The target was an AMMECR1 domain-containing protein from bacteria: MDILHPPERAFTIEELDPKNYGIIVISETGKQGLLLPDLEGVDTVEQQIMICQRKAGMSNSEKFYLKKFKVDRYPEE

The starting binder was a nanobody of 125 residues: QVQLVESGGGLVQAGGSLRLSCAASGRSISSYTMGWFRQAPGKEREFVAAISGSESSTYYADSVKGRFTISRDNAKNTVYLQMNSLKPEDTAVYYCAAEGLSGLMSSRDNNYGYWGQGTQVTVSS

The two are predicted to dock like this:
């Protein structure tokens, strides 16, 4: 079970970390994609963003902004 | 494509001020994240300041905080770096850089896709 902390606007690449923060990518047209932190095979911020864009159905030219969030993870029973 | 041309560099005494300009052409930079970097002889290029494309958010290297101010004028398609209280250590070629997709600011030069040719700033003691 994952408990997501309230997302915060992210302004710099340096405040992101695929291991410790999930992200939400929000397009100017309202499309959104979310990715949890610490996913196997997701090692860079660029990968996180690209995966979120694909999940949201965003075009390659769409502008977007980001939010970051932390997650408390509890093993499922 | 975006083309960037820096100007306003020159020779200035320590404690003095300069304002650098970065004029953009080819496309509007109103939604671009813009940055300033500098490179002293024999050193790697280092981050100075950035301003976000969608907001007036700014980000500064510790060595320039409180002395330098980045700003933009979207009507003139231009970004500025106001440099106050200049030190000999600020001597460098200053480069303007742009990134147009993420809206994020970065201290890493490889996150910026467009670069100017640079303008020399020399601070005498």
């Amino acid at each position: 079970m994952d408990i997501l902390h309230p997302p915060e606007r992210a302004f710099t690449i340096e405040e992101l970390d695929p291991k410790n923060y999930g992200i939400i990518v929000i397009s100017e047209t309202g499309k959104q994609g979310l990715l949890l932190p610490d996913l196997e095979g997701v090692d860079t911020v660029e990968q996180q963003i690209m995966i979120c864009q694909r999940k949201a159905g965003m075009s390659n030219s769409e502008k977007f902004y980001l939010k970051k969030f932390k997650v408390d993870r509890y093993p499922e029973e | 494509q975006v083309q960037l041309v820096e100007s306003g560099g020159g020779l200035v005494q320590a404690g003095g001020s300069l304002r650098l300009s970065c004029a953009a052409s080819g496309r509007s930079i109103s939604s671009y994240t813009m940055g300033w970097f500098r490179q002293a002889p024999g050193k790697e290029r280092e981050f100075v300041a950035a301003i976000s494309g969608s907001e007036s958010s700014t980000y500064y290297a510790d060595s320039v905080k409180g002395r330098f101010t980045i700003s933009r004028d979207n009507a003139k398609n231009t970004v500025y770096l106001q440099m106050n209280s200049l030190k000999p250590e600020d001597t460098a070629v200053y480069y303007c850089a742009a990134e147009g997709l993420s809206g994020l600011m970065s201290s890493r030069d490889n996150n910026y896709g467009y670069w100017g040719q640079g303008t020399q700033v020399t601070v005498s003691s």

The site took in the target's loop from Arg9 to Thr12, helical Ile13 and Glu14, and the stretch from Asn60 to Leu66 that runs from a loop into a strand. Target residues Leu16, Glu28, Glu46 and Ile49 completed it. Numbering is sequential along each chain and follows no antibody scheme. All structures and effects on binding were computed, and none was measured. Each variant was compared with the parent sequence, the best design up to that point.

## Variant 1: G53A, S107R, N111K

After G53A in CDR2 and S107R and N111K in CDR3, the binder was predicted to bind far more tightly. The starting nanobody had lacked a reliable placement on the target. Now its Arg107 lay against the target's Glu14 and hydrogen-bonded to it through the backbone. Lys111 rested on the target's Ile13 and formed a salt bridge with Glu46, while Ala53 only grazed the target's Lys63. Positive charge plausibly suited this acidic patch, although no substitution could be credited alone. All three were carried forward.

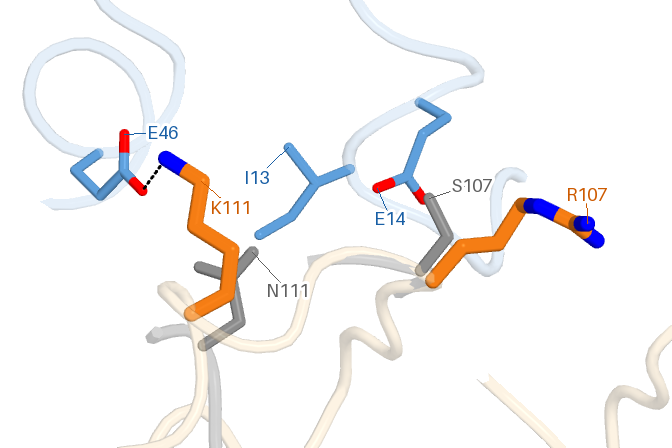
N111K and S107R near the target's Ile13, Glu14 and Glu46, with old side chains gray, new ones orange and target residues blue. Dashes in these pictures mark polar contacts in a single prediction; some don't hold up in repeat predictions, and the text doesn't count them.

## Variant 2: S31D, R108K

With S31D in CDR1 and R108K in CDR3, the modelled interface was worse than the parent's. Ser31 had brushed the target's Ser61 and Lys63, whereas Asp31 made no lasting contact. Lys108 still touched the target's Glu14 but lacked the salt bridge made by arginine, whose broad guanidinium group pairs well with carboxylates. The binder's Ser54 also lost its hydrogen bond to the backbone of the target's Phe64. Either substitution could have been responsible, and neither was kept.

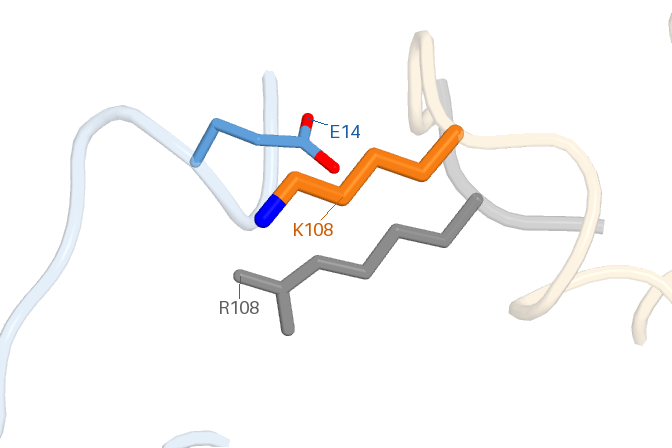
R108K beside the target's Glu14.

## Variant 3: S54Y

Introduced into the parent's CDR2, S54Y greatly strengthened predicted binding. Ser54 had offered a hydrogen bond to the backbone of the target's Phe64. Tyrosine gave this up and instead lay against the target's Glu28, Phe64 and Tyr65. A broad ring with a polar tip appeared well matched to this partly aromatic, partly charged surface. The variant became the parent sequence.

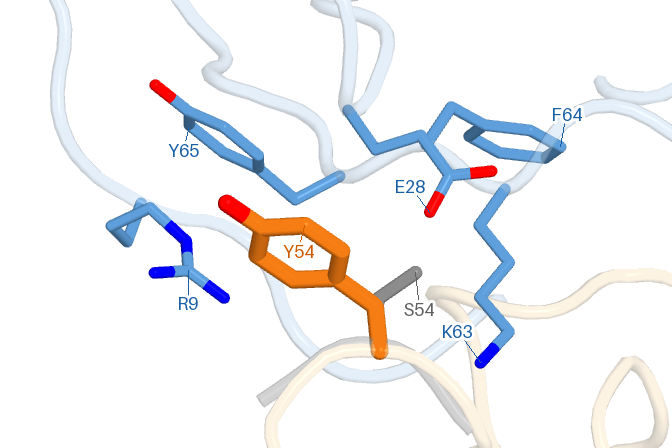
S54Y among the target's Glu28, Lys63, Phe64 and Tyr65.

## Variant 4: Y54F, S57G

Under Y54F and S57G, both in CDR2, computed affinity fell steeply. Phe54 still met the target's Phe64 and Tyr65 but exchanged Glu28 for Lys63. Gly57 lost serine's contact with the target's Phe11, and the binder's Ser102 no longer hydrogen-bonded to the target's Phe64 backbone. The missing tyrosine hydroxyl may have mattered, but so may the flexibility of glycine. The parent was retained.

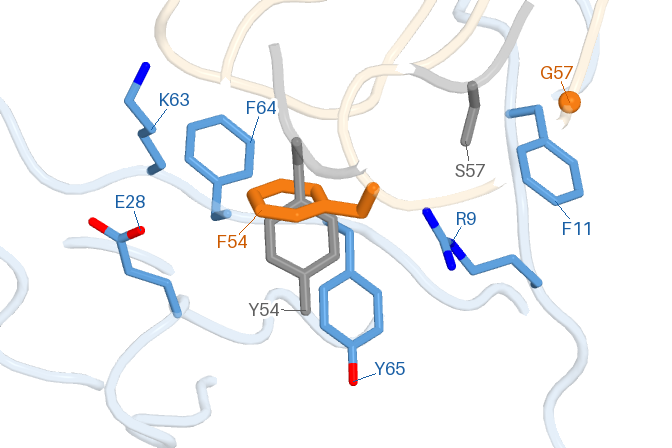
Y54F and S57G with the target's Phe11, Glu28, Lys63, Phe64 and Tyr65.

## Variant 5: Y54V

After Y54V alone, the binder was expected to bind more loosely. Where tyrosine had lain against the target's Glu28, Phe64 and Tyr65, valine only skimmed Arg9, Lys63, Phe64 and Tyr65. The short, branched side chain seemed unable to cover the same surface, so Tyr54 stayed.

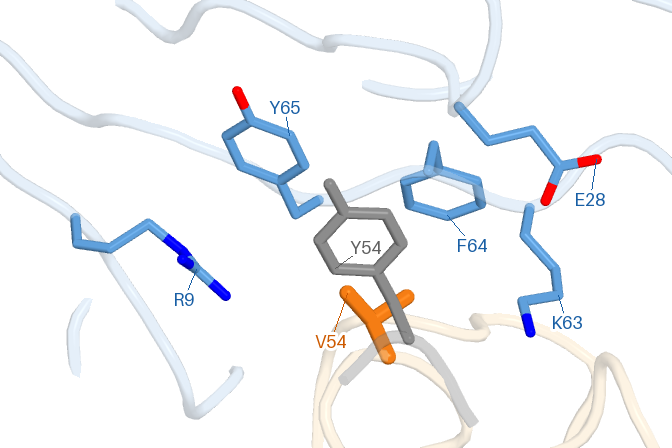
Y54V with the target's Arg9, Glu28, Lys63, Phe64 and Tyr65.

## Variant 6: S31L, E99L

The modelled interface with S31L in CDR1 and E99L in CDR3 was better than the parent's. Leu31 settled against the target's Ser61 and Lys63, which serine had scarcely reached. Glu99 had made no stable contact, and Leu99 lightly touched the target's Ile13. Added nonpolar contact may have helped, as may the removal of a negative charge from a loop facing target glutamates. The contributions were not separated, and both substitutions entered the parent sequence.

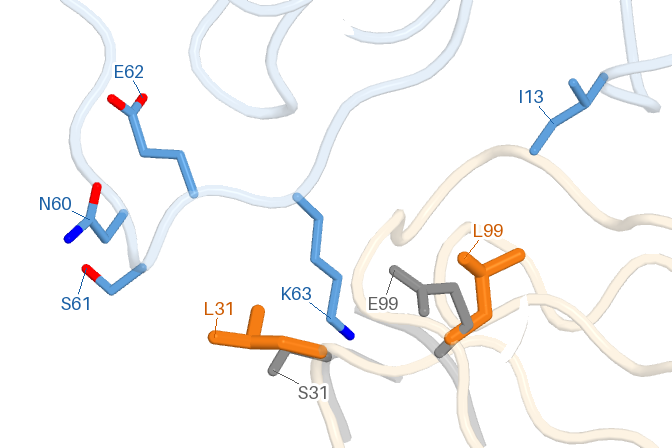
S31L and E99L with the target's Ile13, Ser61 and Lys63.

## Variant 7: S102W

Placed in the parent's CDR3, S102W severely impaired predicted binding. Ser102 had touched the target's Lys63 and hydrogen-bonded to the Phe64 backbone. Tryptophan spread along the target from Ser61 to Phe64 but lost that bond. The binder's Leu31 also left the target's Ser61 and Lys63, and Leu101 left Phe64. The bulky ring apparently displaced its neighbours, and it was not kept.

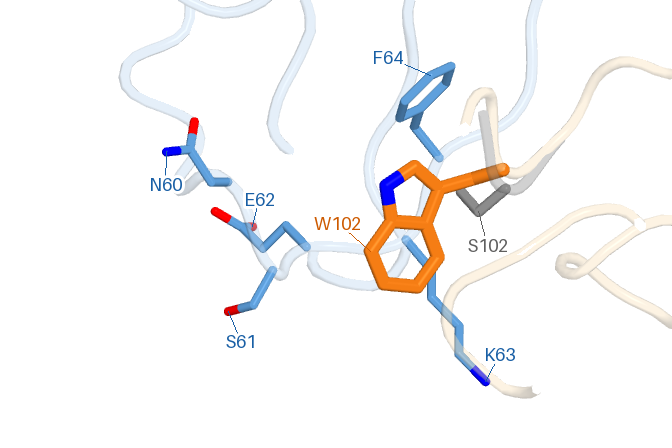
S102W along the target's Asn60 to Phe64.

## Variant 8: G103N

Under G103N in CDR3, computed affinity dropped sharply. Gly103 had formed a backbone-to-backbone hydrogen bond with the target's Phe64, whereas asparagine merely leaned on that residue. The binder's Leu31 and Leu101 lost the same contacts as with S102W. Such a close approach of two main chains probably left little room for a side chain, and glycine was retained.

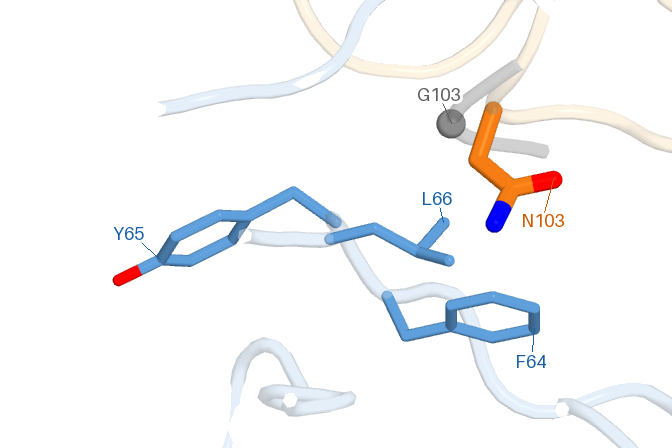
G103N beside the target's Phe64, Tyr65 and Leu66.

## Variant 9: M105F

After M105F in CDR3, the binder was predicted to bind less tightly. Like methionine, phenylalanine touched the target's Phe11 and made backbone hydrogen bonds with Phe11 and Ile13, and it also reached Thr12. Despite some gains elsewhere, the binder's Ser57, Tyr59 and Leu104 lost contact with the target's Phe11, Thr12 and Leu16, respectively. Flexible methionine may have fitted among these neighbours more easily than a rigid ring, and it stayed.

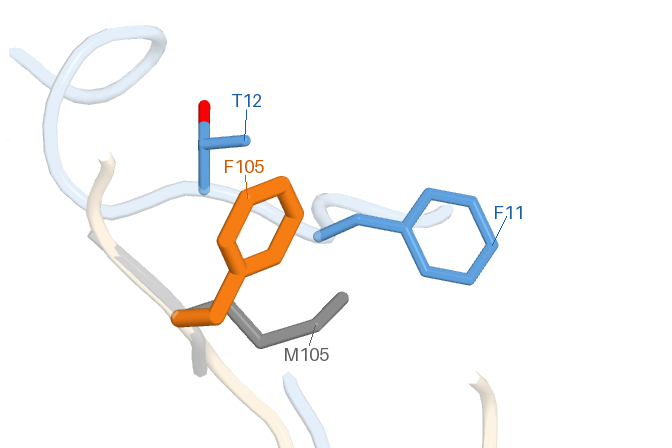
M105F with the target's Phe11 and Thr12.

## Variant 10: E55F, R107E

With E55F in CDR2 and R107E in CDR3, the modelled interface was far worse than the parent's. Phe55 lay against the target's Arg9 and Tyr65, but Glu55's salt bridge to Arg9 was gone. Glu107 hardly touched the target's Glu14, losing the close contact and backbone hydrogen bond of Arg107. Both the broken ion pair and repulsion between glutamates were plausible causes. Neither substitution was adopted.

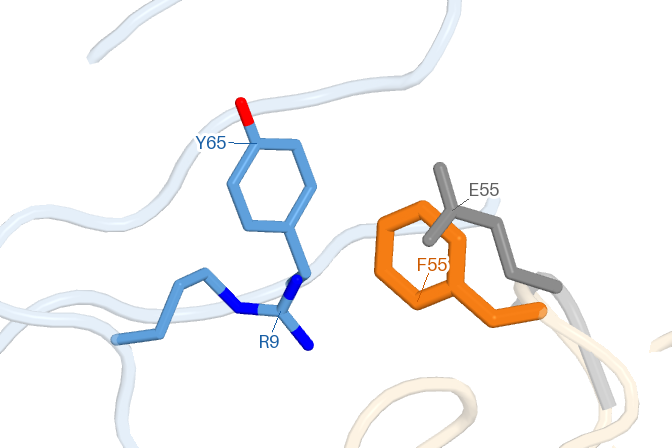
E55F beside the target's Arg9 and Tyr65.

## Variant 11: L104Y, S106T

Introduced together into CDR3, L104Y and S106T greatly weakened predicted binding, and the complex could no longer be modelled with certainty. Leu104 had nestled among the target's Phe11, Thr12, Ile13, Leu16 and Leu66. Ser106 had touched the target's Ile13 and hydrogen-bonded to Glu14. Tyrosine may have been too large and polar for leucine's mostly hydrophobic niche, though threonine's added methyl could also have contributed. The parent was unchanged.

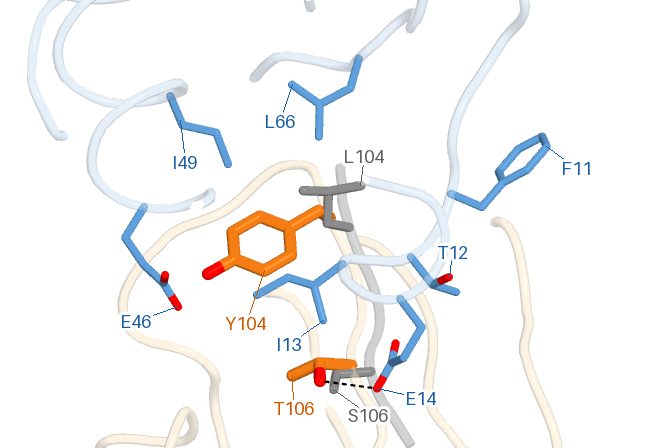
L104Y and S106T with the target's Phe11 to Glu14, Glu46, Ile49 and Leu66.

## Variant 12: S106E

Under S106E, computed affinity declined steeply. Glutamate kept serine's contact with the target's Ile13 but lost the hydrogen bond to Glu14. The binder's Arg107 traded its backbone bond to Glu14 for a salt bridge, and Lys111 left the target's Ile13. Replacing a small hydrogen-bond donor with a carboxylate beside an acidic residue probably unsettled the loop. Ser106 was retained.

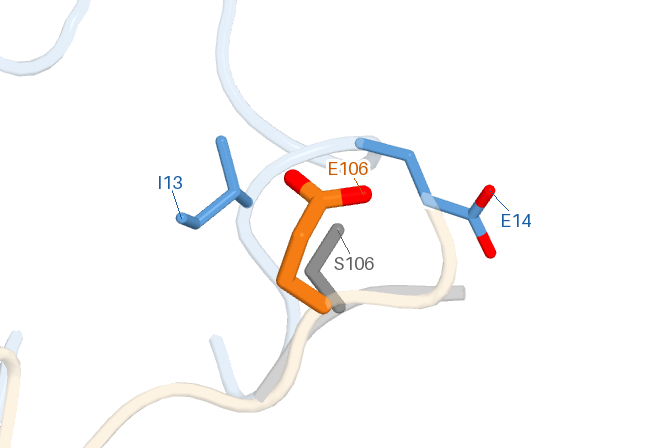
S106E beside the target's Ile13 and Glu14.

## Variant 13: L31T, Y54V, E55D

After L31T in CDR1 and Y54V and E55D in CDR2, the binder was expected to bind more weakly. Thr31 only brushed the target's Ser61 and Lys63, where leucine had rested. Val54 again made glancing contacts in place of tyrosine's close ones, while Asp55 preserved the salt bridge to the target's Arg9. Y54V had been unfavorable alone and might have explained the loss by itself. None of the three was kept.

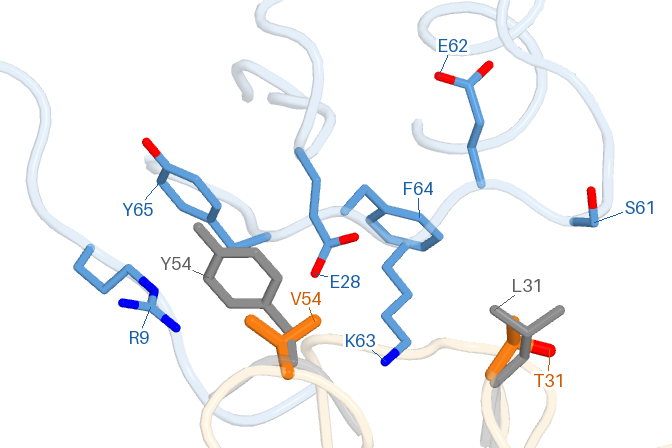
Y54V and L31T with the target's Arg9, Glu28 and Ser61 to Tyr65.

## Variant 14: S106G

The modelled interface with S106G was poorer than the parent's. Glycine lost serine's hydrogen bond to the target's Glu14 and made only faint contact with it and Ile13. The binder's arginines rearranged around Glu14: Arg107 gained a salt bridge, and Arg108 exchanged its own for a backbone hydrogen bond. Together with the larger penalty for glutamate, this suggested that the serine hydroxyl was useful and a negative charge was worse than no side chain. Serine stayed.

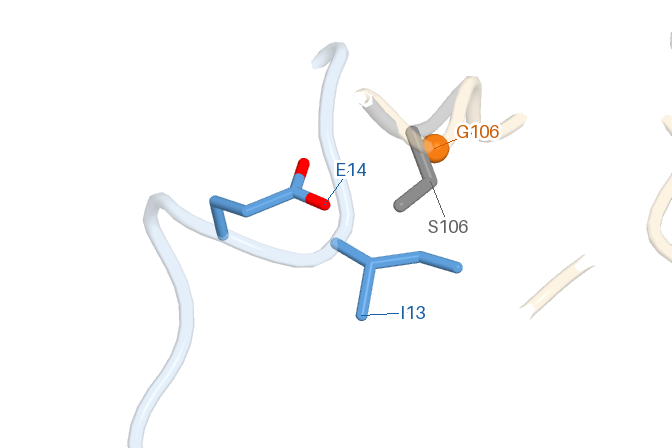
S106G beside the target's Ile13 and Glu14.

## Variant 15: Y59R

Placed in the parent's CDR2, Y59R left predicted binding about the same. Tyr59 had touched the target's Thr12, and arginine touched Phe11 instead, while the binder's Arg107 lost some contact with the target's Glu14. The position seemed to accept either large side chain. With no clear gain, the parent was retained.

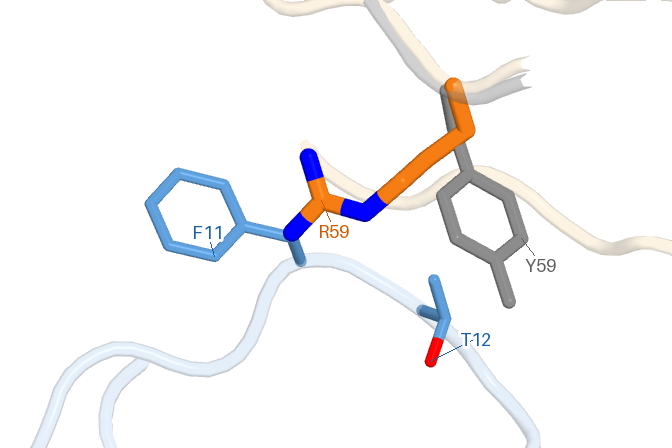
Y59R with the target's Phe11 and Thr12.

## Variant 16: Y54R

Under Y54R, computed affinity fell markedly. Arginine lay against the same target residues as tyrosine, Glu28, Phe64 and Tyr65, so the contacts did not explain the loss. A flexible, positive side chain may have been a poor substitute for a ring near the target's Arg9 and Lys63. Tyr54 was kept.

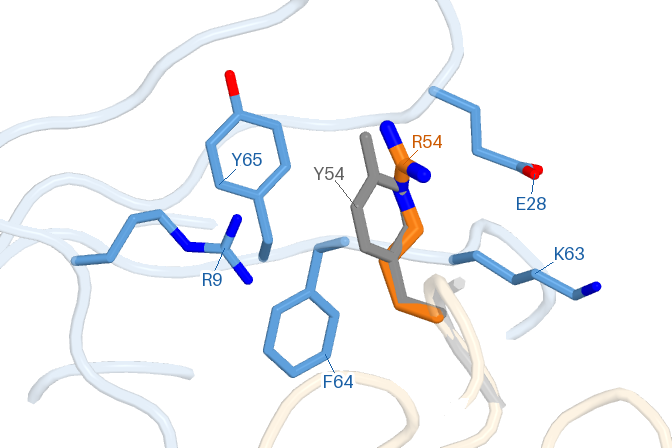
Y54R among the target's Arg9, Glu28, Lys63, Phe64 and Tyr65.

## Variant 17: S102P, L104R

After S102P and L104R in CDR3, the binder was predicted to bind far more loosely, with no dependable placement on the target. Proline lacks both the hydroxyl and the backbone NH of Ser102, which had hydrogen-bonded to the target's Phe64. Arginine would have brought a charge into the nonpolar surroundings of the binder's Leu104. Either change might have disrupted the fit, and both were discarded.

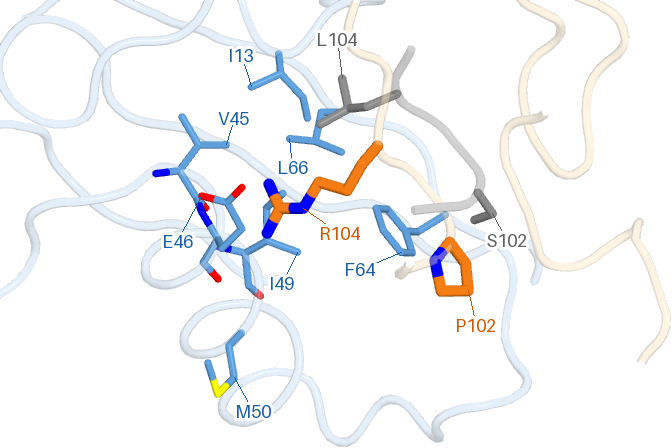
L104R and S102P, laid onto the parent's pose, with the target's Ile13, Ile49, Phe64 and Leu66.

## Variant 18: E55D

With E55D alone, the modelled interface was worse than the parent's. Aspartate maintained the salt bridge to the target's Arg9, but surrounding contacts shifted. A few were gained, while the binder's Leu31, Ser57 and Tyr59 parted from the target's Lys63, Phe11 and Thr12, respectively. Reaching Arg9 with a shorter side chain may have pulled the binder slightly out of position. Glu55 stayed.

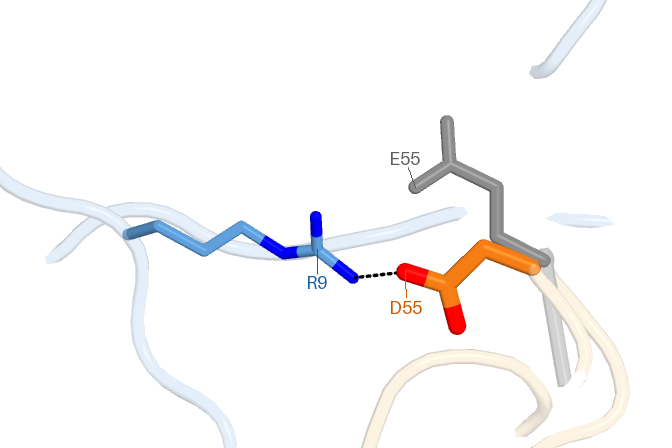
E55D beside the target's Arg9.

## Variant 19: Y54I, L104Y

Introduced into the parent, Y54I in CDR2 and L104Y in CDR3 severely impaired predicted binding, and the model found no trustworthy arrangement of the complex. Isoleucine removed the ring that had covered the target's Glu28, Phe64 and Tyr65, and tyrosine again replaced the binder's well-enclosed Leu104. Every variant altered at position 104 had lost a definite placement, which implicated that leucine, although it was never changed alone. The parent was retained.

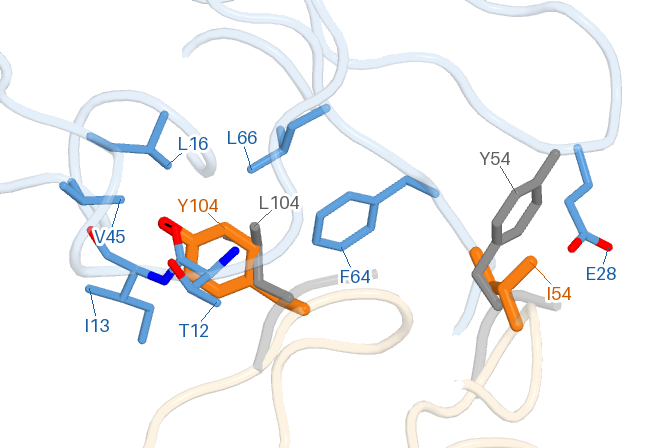
L104Y and Y54I with the target's Ile13, Leu16, Glu28, Phe64 and Leu66.

## The resulting design

The best design overall was variant 6, carrying S31L, G53A, S54Y, E99L, S107R and N111K. It was predicted to bind far better than the starting nanobody, through a confidently modelled interface.

Its sequence was: QVQLVESGGGLVQAGGSLRLSCAASGRSISLYTMGWFRQAPGKEREFVAAISAYESSTYYADSVKGRFTISRDNAKNTVYLQMNSLKPEDTAVYYCAALGLSGLMSRRDNKYGYWGQGTQVTVSS

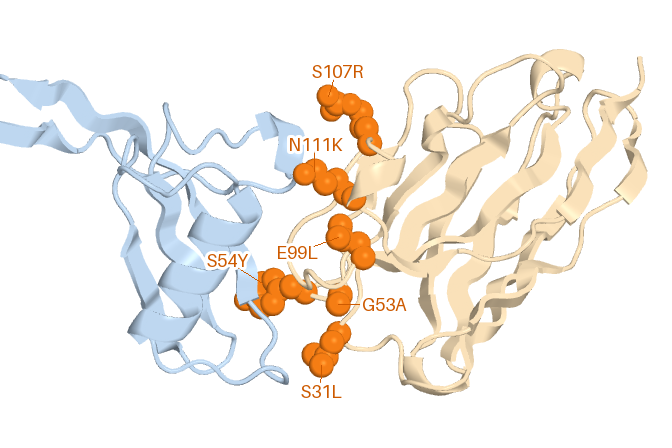
The whole final complex, with the target pale blue, the binder pale orange and side chains that differ from the start as orange spheres.

The predictions favored a CDR3 that fitted closely against the target's main chain. The binder's Ser102 and Gly103 hydrogen-bonded to the backbone of the target's Phe64, and Met105 to that of Phe11 and Ile13. These positions appeared to need a small polar side chain, none at all, and a flexible nonpolar one, respectively. Beside them, the binder's Leu101 and Leu104 supplied aliphatic contact with the hydrophobic patch around the target's Ile13.

Around this core, the predictions favored complementary charge. The binder's Ser106, Arg107 and Arg108 gathered at the target's Glu14, Lys111 paired with Glu46, and Glu55 reached Arg9 with better results than aspartate. Tyrosine at binder position 54 was the clearest single gain. Leucine at 31 added contact with the target's Ser61 and Lys63, while position 59 tolerated tyrosine or arginine.

The predictions argued against added bulk at binder positions 102, 103 and 105, negative charge near the target's Glu14, and small or positive replacements for the binder's Tyr54. On evidence from combined substitutions only, they also disfavored large polar or charged side chains in place of the binder's Leu104.